# Nanobody mutations against a DUF1080 domain-containing protein

The target is a DUF1080 domain-containing protein from Verrucomicrobiota.

Target sequence: MALGLSLLSPSAAPAADGKASDAAGTWTWTVPGRNGGPERKSTLKLAVDGEKLTGKVTSPGRGGNGTPTETAIEDGKIKDGEVSFKVNREFNGNKFIAAYKGKLEGDSIKGKIEIERDGEKQSRDWEAKREVEKKP

Starting nanobody, numbered sequentially along its chain: EVQLVESGGGLVQPGRSLTLSCAASGFTVSTADIGWYRQAPGKQRELVAAILGRRIKYADSVKGRFTISRDNAKNSIYLQMNSLRPEDTALYYCAAFDMLSDAEYWGQGTQVTVSS

Co-folded model of the target and the binder:
């Protein structure tokens, strides 16, 4: 007599590298300097709830006077070590979406940014590094 | 390093024309939203003209008189200013948002003065 033990199936296979909880934190990448100035950086702050990511991107020089701006991410997901999210952007009333996707590898997220406008897609490589914290 | 360098400003009489140039380095103008802003003394900086992908946007005050264009081979944009008026007197800035670097950049500006 077999009880419905098959309803208590064995644990699913181990998840792929890059556990969802590892996506939480602060991530940075460099942005070119301007007019002979030093390199600048963009910052991504991520929080994780299951396979959902929430957070903000802080971009340098957004705001017309060099004031950093924060934009909430949308459609944030982490699954099988893959991070993805979108950022709505606007310049002079023209709106577009930047889609970020990358693999979480330790202290790096390596992937691409994709932008679509007027039916055309453009992309570039993107690599964010986890912000180093001080340790005792 | 990103630079935007404006040139072509000067002192001109009303009704004359000027061409402003903005040379970009450190990014490609064809992948950016880019344009011209101006600031007169005591006023807020305002949009003059911008290239936003395939679309062009002008301030109402300059429509029909100013024309923005892009030369991808020279990585530059231009502002042809015709029928200049004293009210066009301002410091003119080139500004860009490079979507691939997720950053906004501004030049130092070039002065346009329209007076008799």
């Amino acid at each position: 007599m077999a009880l419905g033990l098959s309803l208590l199936s064995p644990s699913a296979a181990p998840a792929a590298d890059g556990k969802a909880s590892d996506a939480a934190g602060t991530w940075t990448w460099t942005v070119p300097g301007r007019n002979g100035g030093p390199e600048r950086k963009s910052t991504l702050k991520l929080a994780v709830d299951g396979e959902k990511l929430t957070g903000k991107v802080t971009s340098p020089g957004r705001g017309g006077n060099g004031t950093p701006t924060e934009t909430a991410i949308e459609d944030g997901k982490i699954k099988d070590g893959e991070v993805s999210f979108k950022v709505n952007r606007e310049f002079n009333g023209n709106k577009f979406i930047a889609a970020y996707k990358g693999k979480l590898e330790g202290d790096s997220i390596k992937g691409k940014i994709e932008i679509e406008r007027d039916g055309e897609k453009q992309s570039r490589d993107w690599e964010a590094k986890r912000e180093v914290e001080k340790k005792p | 390093e990103v630079q935007l360098v404006e040139s072509g400003g000067g002192l001109v009489q009303p009704g004359r024309s000027l061409t402003l140039s903005c040379a970009a380095s450190g990014f490609t103008v064809s992948t950016a939203d880019i344009g011209w802003y101006r600031q007169a003394p005591g006023k807020q900086r305002e949009l003059v003209a911008a290239i936003l992908g395939r679309r062009i946007k002008y301030a109402d005050s300059v429509k029909g008189r100013f024309t923005i264009s892009r030369d991808n081979a020279k990585n530059s944009i231009y502002l042809q200013m015709n029928s200049l008026r004293p009210e066009d007197t301002a410091l003119y800035y080139c500004a860009a948002f490079d979507m691939l670097s997720d950053a906004e950049y501004w030049g130092q500006g070039t002065q346009v003065t329209v007076s008799s």

All structures and outcomes here are computed predictions, and none has been checked by experiment.

## Design 1: F97V/S101E/Y105M

What happens when the binder's CDR3 loop trades two aromatic rings for aliphatic side chains and gains an acid?

Result: F97V/S101E/Y105M is predicted to bind worse, so the starting design remains the baseline. There, binder F97 rests against target R62, F91 and F96, Y105 lies along target R34 and R40, and S101 makes only light contact. Losing the rings may cost packing, but the variant cannot be placed reliably and the mutations cannot be judged separately.

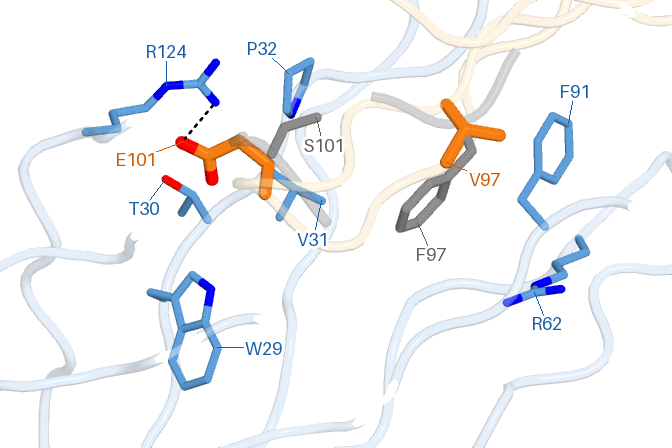
S101E and F97V near target V31, P32, R62, F91 and R124, with old side chains in gray, new ones in orange and target residues in blue. Each close-up shows one of several predicted models, with close polar atoms joined by dashes; the discussion ignores those that don't recur across predictions.

## Design 2: A32V/D33M/L100D

What comes of a more hydrophobic CDR1 and an extra acid in CDR3?

Result: A32V/D33M/L100D ranks lower and is set aside. In the baseline, binder D33 forms a salt bridge with target R117, L100 lies against target R124, and A32 has no lasting contact. Methionine cannot keep that salt bridge, which is one possible cost, though the variant's own contacts are uncertain.

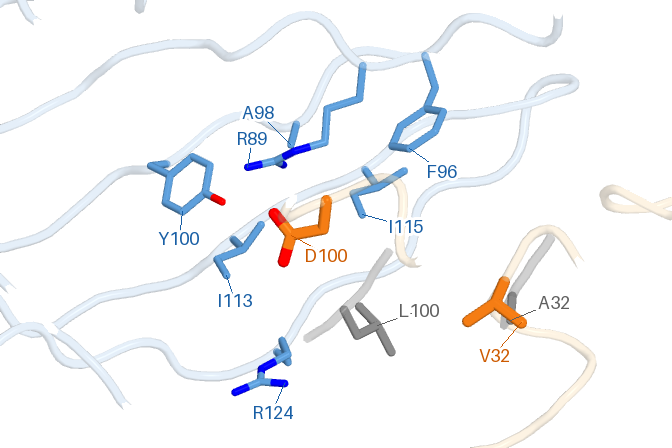
L100D and A32V laid onto the baseline's pose, near target R89, F96, I113, I115 and R124.

## Design 3: R54K/M99L/S101Y

How do conservative swaps in CDR2 and CDR3 fare alongside a new tyrosine?

Result: R54K/M99L/S101Y is predicted to bind better and becomes the baseline. Where binder S101 only grazes the surface, Y101 settles against target W29, V31, P32 and R124. Binder L99 keeps target F96 and I115 but leaves R117, while binder K54 stays against target D118 and gives up the salt bridge to target E120. The added packing may outweigh these losses, but no single mutation can take the credit.

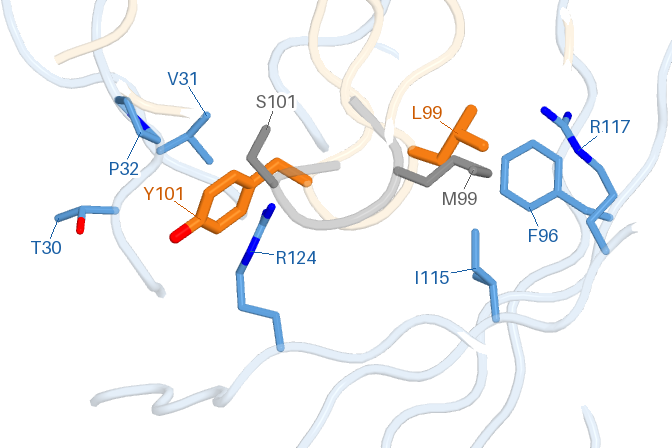
S101Y and M99L with target V31, P32, F96, I115 and R124.

## Design 4: D102L

What if a CDR3 aspartate becomes a similarly shaped but uncharged leucine?

Result: D102L is predicted to be deleterious and is dropped. Binder D102 hydrogen-bonds to target S59 and forms salt bridges with target R62 and R89. The variant has no dependable pose, but leucine can make none of these bonds, which suggests that this basic site needs a charged partner.

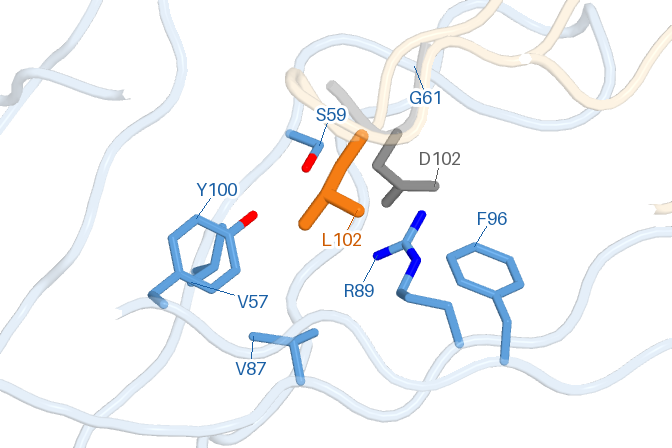
D102L with target V57, S59, R89 and F96.

## Design 5: K54N/F97I/D102E

What follows from an amide at binder position 54, a branched side chain at 97 and a longer acid at 102?

Result: K54N/F97I/D102E ranks far lower, and the baseline stands. The mutations alter binder residues that touch target D118, F91 and the S59, R62 and R89 cluster. Glutamate keeps the charge but may be too long, and isoleucine offers target F91 no ring. With no trustworthy placement of the variant, both explanations are tentative.

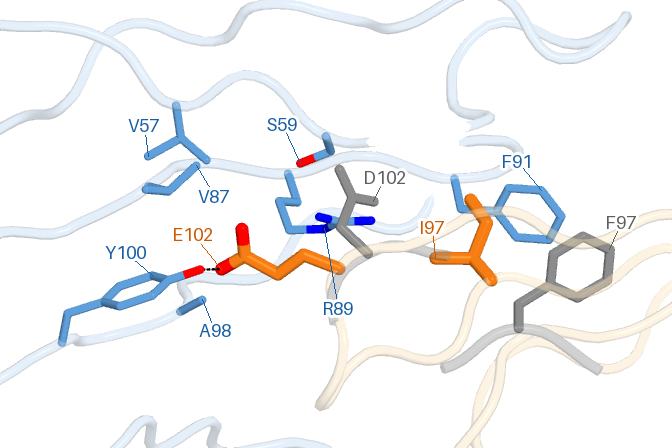
D102E and F97I with target S59, R89 and F91.

## Design 6: T31S/L99M/Y101E

How does the binder respond to serine in CDR1, with methionine and glutamate in CDR3?

Result: T31S/L99M/Y101E is predicted to be neutral and is not adopted. Binder E101 exchanges the tyrosine's packing for a salt bridge with target R124, and binder M99 reaches target R117 again. Serine at 31 brushes target Q122 just as threonine does. The gains and losses may simply balance.

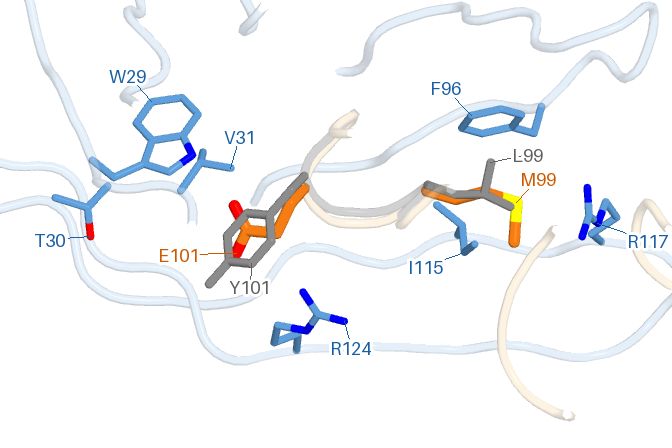
Y101E and L99M with target W29, V31, F96, R117 and R124.

## Design 7: L52Y/K54R/L99M

What does a CDR2 tyrosine do when binder positions 54 and 99 return to their starting residues?

Result: L52Y/K54R/L99M ranks about the same, leaving the baseline unchanged. Binder Y52 touches target N94 instead of F91 and N92, and binder R55 loses its hydrogen bond to that same N94. In possible compensation, binder R54 pairs with target E120 and binder M99 adds contact with target R117.

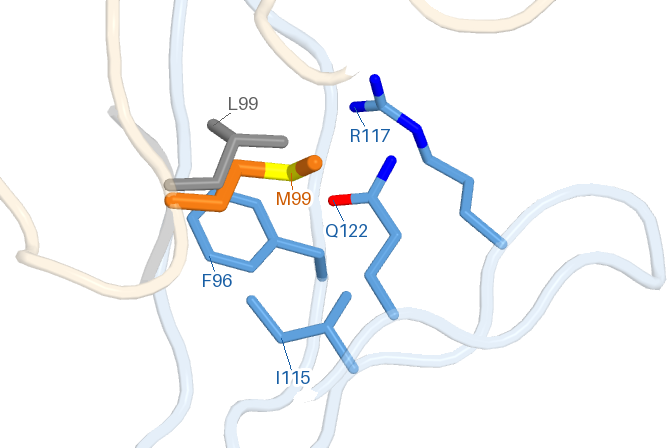
L99M with target F96, I115, R117 and Q122.

## Design 8: F97Y

What is the effect of adding a hydroxyl to the ring at CDR3 position 97?

Result: F97Y is predicted to bind far better and is carried forward as the baseline. In the preceding baseline, binder F97 leans only on target F91. Y97 keeps that contact, extends to target R62 and F96, and hydrogen-bonds to the arginine. Tyrosine appears to suit this mixed site by offering a ring to the aromatic residues and a polar tip to the charged one. Binder L99, E104 and W106 also gain contacts with target R117, F91 and G63, respectively.

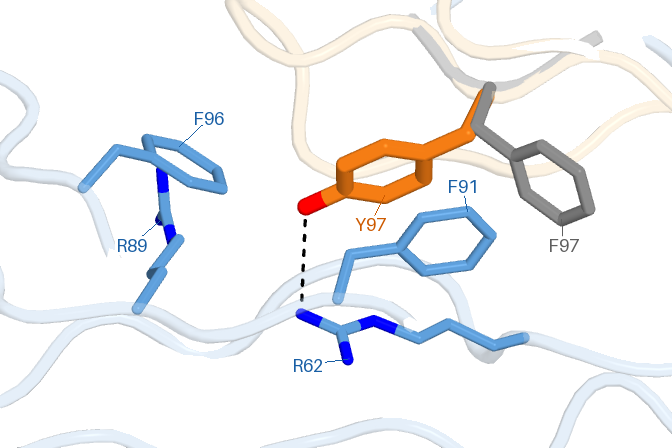
F97Y with target R62, R89, F91 and F96.

## Design 9: G53E/Y97Q/Y101E

What happens with a glutamate in each of CDR2 and CDR3, plus glutamine at binder position 97?

Result: G53E/Y97Q/Y101E is predicted to be strongly deleterious and is discarded. Binder E53 brings negative charge close to target D118 and E120, where repulsion is likely. Binder Q97 retains only target F91, and E101 merely skims the target, without the salt bridge seen in design 6. Binder D102 also loses its salt bridge to target R62, so several costs probably combine.

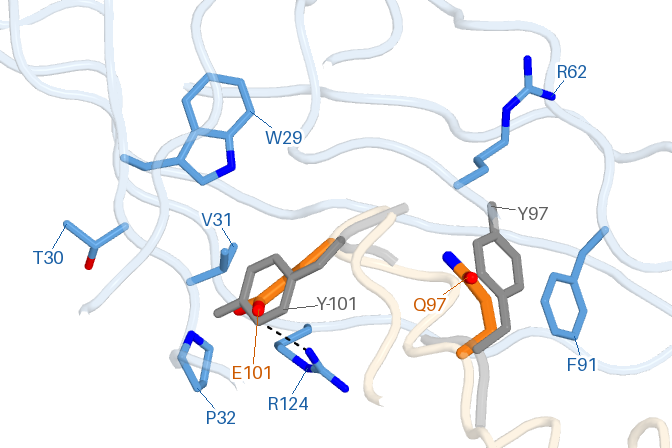
Y101E and Y97Q with target V31, P32, R62, F91 and R124.

## Design 10: L52N/G53I/Y97D

How do asparagine and isoleucine in CDR2 combine with aspartate in CDR3?

Result: L52N/G53I/Y97D ranks far below the baseline, which stays. Binder N52 loses the leucine's contacts with target F91, N92 and N94, while I53 hardly reaches target E120. Binder D97 forms a salt bridge with target R62 and still meets target F91, but no longer F96. The new charge pair apparently cannot make up for the lost packing.

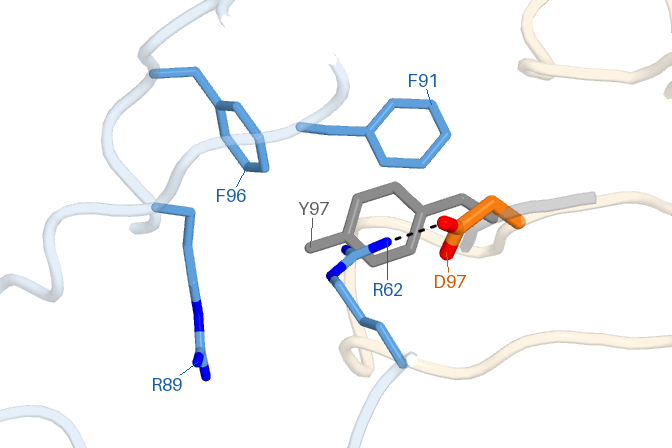
Y97D with target R62, R89, F91 and F96.

## Design 11: Y105F

What is the effect of removing the hydroxyl at CDR3 position 105?

Result: Y105F is predicted to bind about equally well and is not kept. The ring stays against target P32 and G33, but loses target R34 and the hydrogen bond to the P32 backbone. Binder A103 and E104 gain contacts with target P60 and R40, respectively. This hydroxyl therefore seems dispensable.

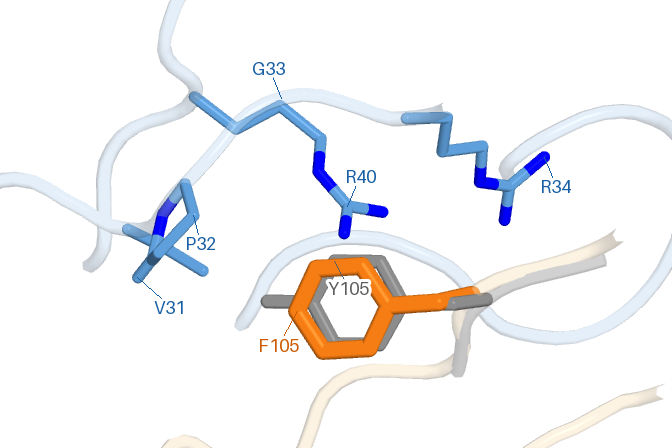
Y105F with target P32, G33, R34 and R40.

## Design 12: K54R/D98L/Y101S

What if leucine replaces the aspartate at CDR3 position 98 while binder positions 54 and 101 revert?

Result: K54R/D98L/Y101S ranks higher and becomes the baseline. Binder R54 regains its salt bridge to target E120, and framework residues E1 and Q3 gain contacts with target N35. Yet binder L98 gives up a salt bridge to target R124 and only grazes target P32, while S101 keeps just target V31. The contacts do not clearly explain the gain, especially as K54R also appears in the neutral design 7.

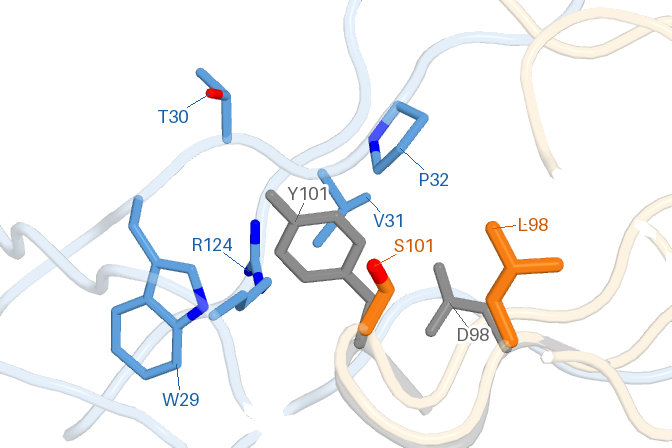
Y101S and D98L with target V31, P32 and R124.

## Design 13: Y97F

What is the effect of removing the hydroxyl at CDR3 position 97 in this background?

Result: Y97F is predicted to bind far worse, so tyrosine stays. Phenylalanine still meets target R62 and F91, but loses the hydrogen bond to the arginine and the contact with target F96. The pose shifts, and binder V2 loses its backbone hydrogen bonds to target G33 and N35. Together with design 8, this suggests that the hydroxyl helps seat the whole nanobody.

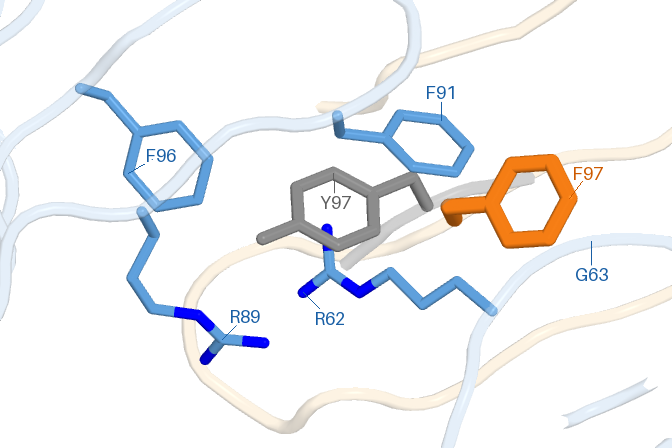
Y97F with target R62, G63, F91 and F96.

## Design 14: D33Y/L99D/Y105F

What follows when CDR1 trades an acid for a ring and CDR3 takes aspartate and phenylalanine?

Result: D33Y/L99D/Y105F ranks far lower and is set aside. The salt bridge to target R117 passes from binder position 33 to D99, while Y33 lies against target F91 and F96. Binder D99 now holds a charge against hydrophobic target F96 and I115, probably at a cost in shed water. Binder F105 again loses the bond to target P32, but its neutrality in design 11 points toward the other mutations.

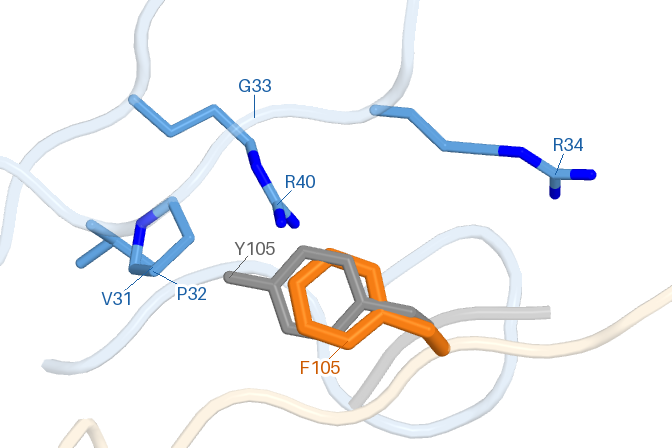
Y105F with target V31, P32, G33, R34 and R40.

## Design 15: K57N/Y97F/S101N

How do asparagines in CDR2 and CDR3 fare with phenylalanine at binder position 97?

Result: K57N/Y97F/S101N is predicted to be strongly deleterious, and the baseline holds. Binder N57 preserves the lysine's hydrogen bond to the target N92 backbone, and N101 touches target P32 and R124 instead of V31. As in design 13, position 97 loses its hydrogen bond to target R62 and binder V2 loses its backbone pairing, so Y97F could account for much of the drop.

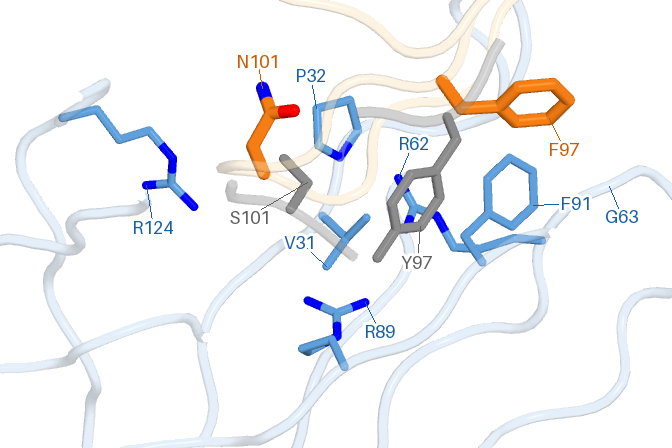
Y97F and S101N with target P32, R62, F91 and R124.

## Design 16: R54A/K57P/Y105R

What happens when CDR2 gives up two positive charges and CDR3 gains one?

Result: R54A/K57P/Y105R is predicted to bind far worse and is dropped. Binder A54 loses the salt bridge to target E120, and P57 loses the hydrogen bond to target N92. Binder R105 bonds to the backbone of target G33 instead of P32, while binder V2 loses its backbone pairing with that loop. Any of these changes may contribute.

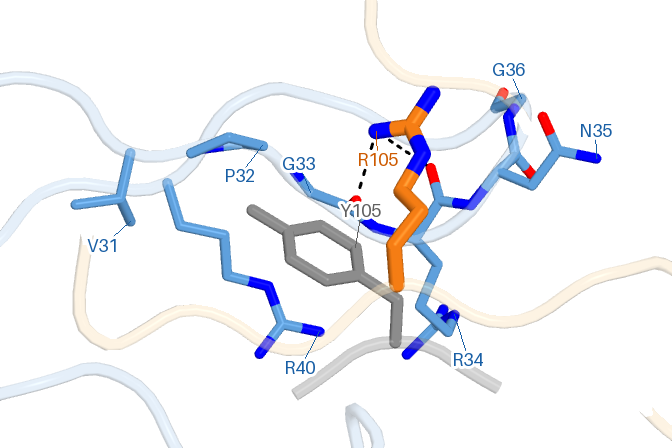
Y105R with target P32, G33, R34, N35 and R40.

## Which design ranks highest overall?

Design 12 does, and it is predicted to bind far better than the starting nanobody. It descends from designs 3 and 8, and because positions 54 and 101 revert along the way, its net mutations are F97Y/D98L/M99L.

Final sequence: EVQLVESGGGLVQPGRSLTLSCAASGFTVSTADIGWYRQAPGKQRELVAAILGRRIKYADSVKGRFTISRDNAKNSIYLQMNSLRPEDTALYYCAAYLLLSDAEYWGQGTQVTVSS

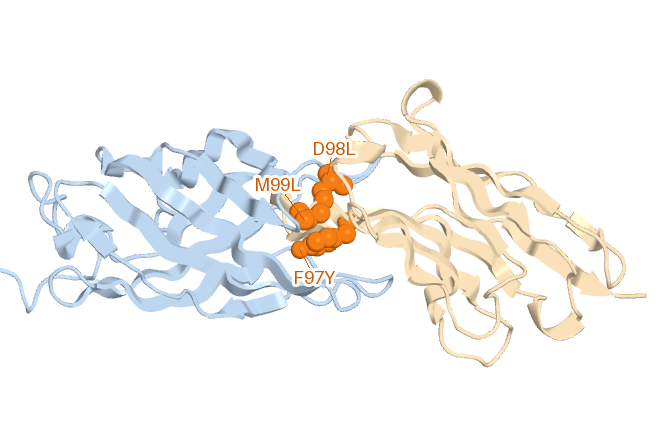
The whole final complex, with the target in pale blue, the binder in pale orange and the F97Y/D98L/M99L side chains as orange spheres.

## What does this target want from a binder?

The predictions most clearly favor two CDR3 residues, both tested by single mutations. Binder position 97 calls for tyrosine, with its ring against target F91 and F96 and its hydroxyl bonded to target R62. Position 102 calls for aspartate, facing target S59, R62 and R89.

Combined mutations give weaker support for leucine or methionine at binder position 99 against target F96 and I115, and for aspartate at 33 opposite target R117. In CDR2, they favor a bulky side chain at 52 and a basic one at 54, near target D118 and E120. The top design also keeps the backbone of binder V2 paired with target G33 and N35. Binder position 101 accepts varied side chains, 98 does not need its acid, and 105 takes tyrosine or phenylalanine.

The predictions disfavor removing the hydroxyl or ring at binder position 97 and putting leucine at 102. More tentatively, they argue against acids at 53 and 99 and against stripping CDR2 of its positive charges.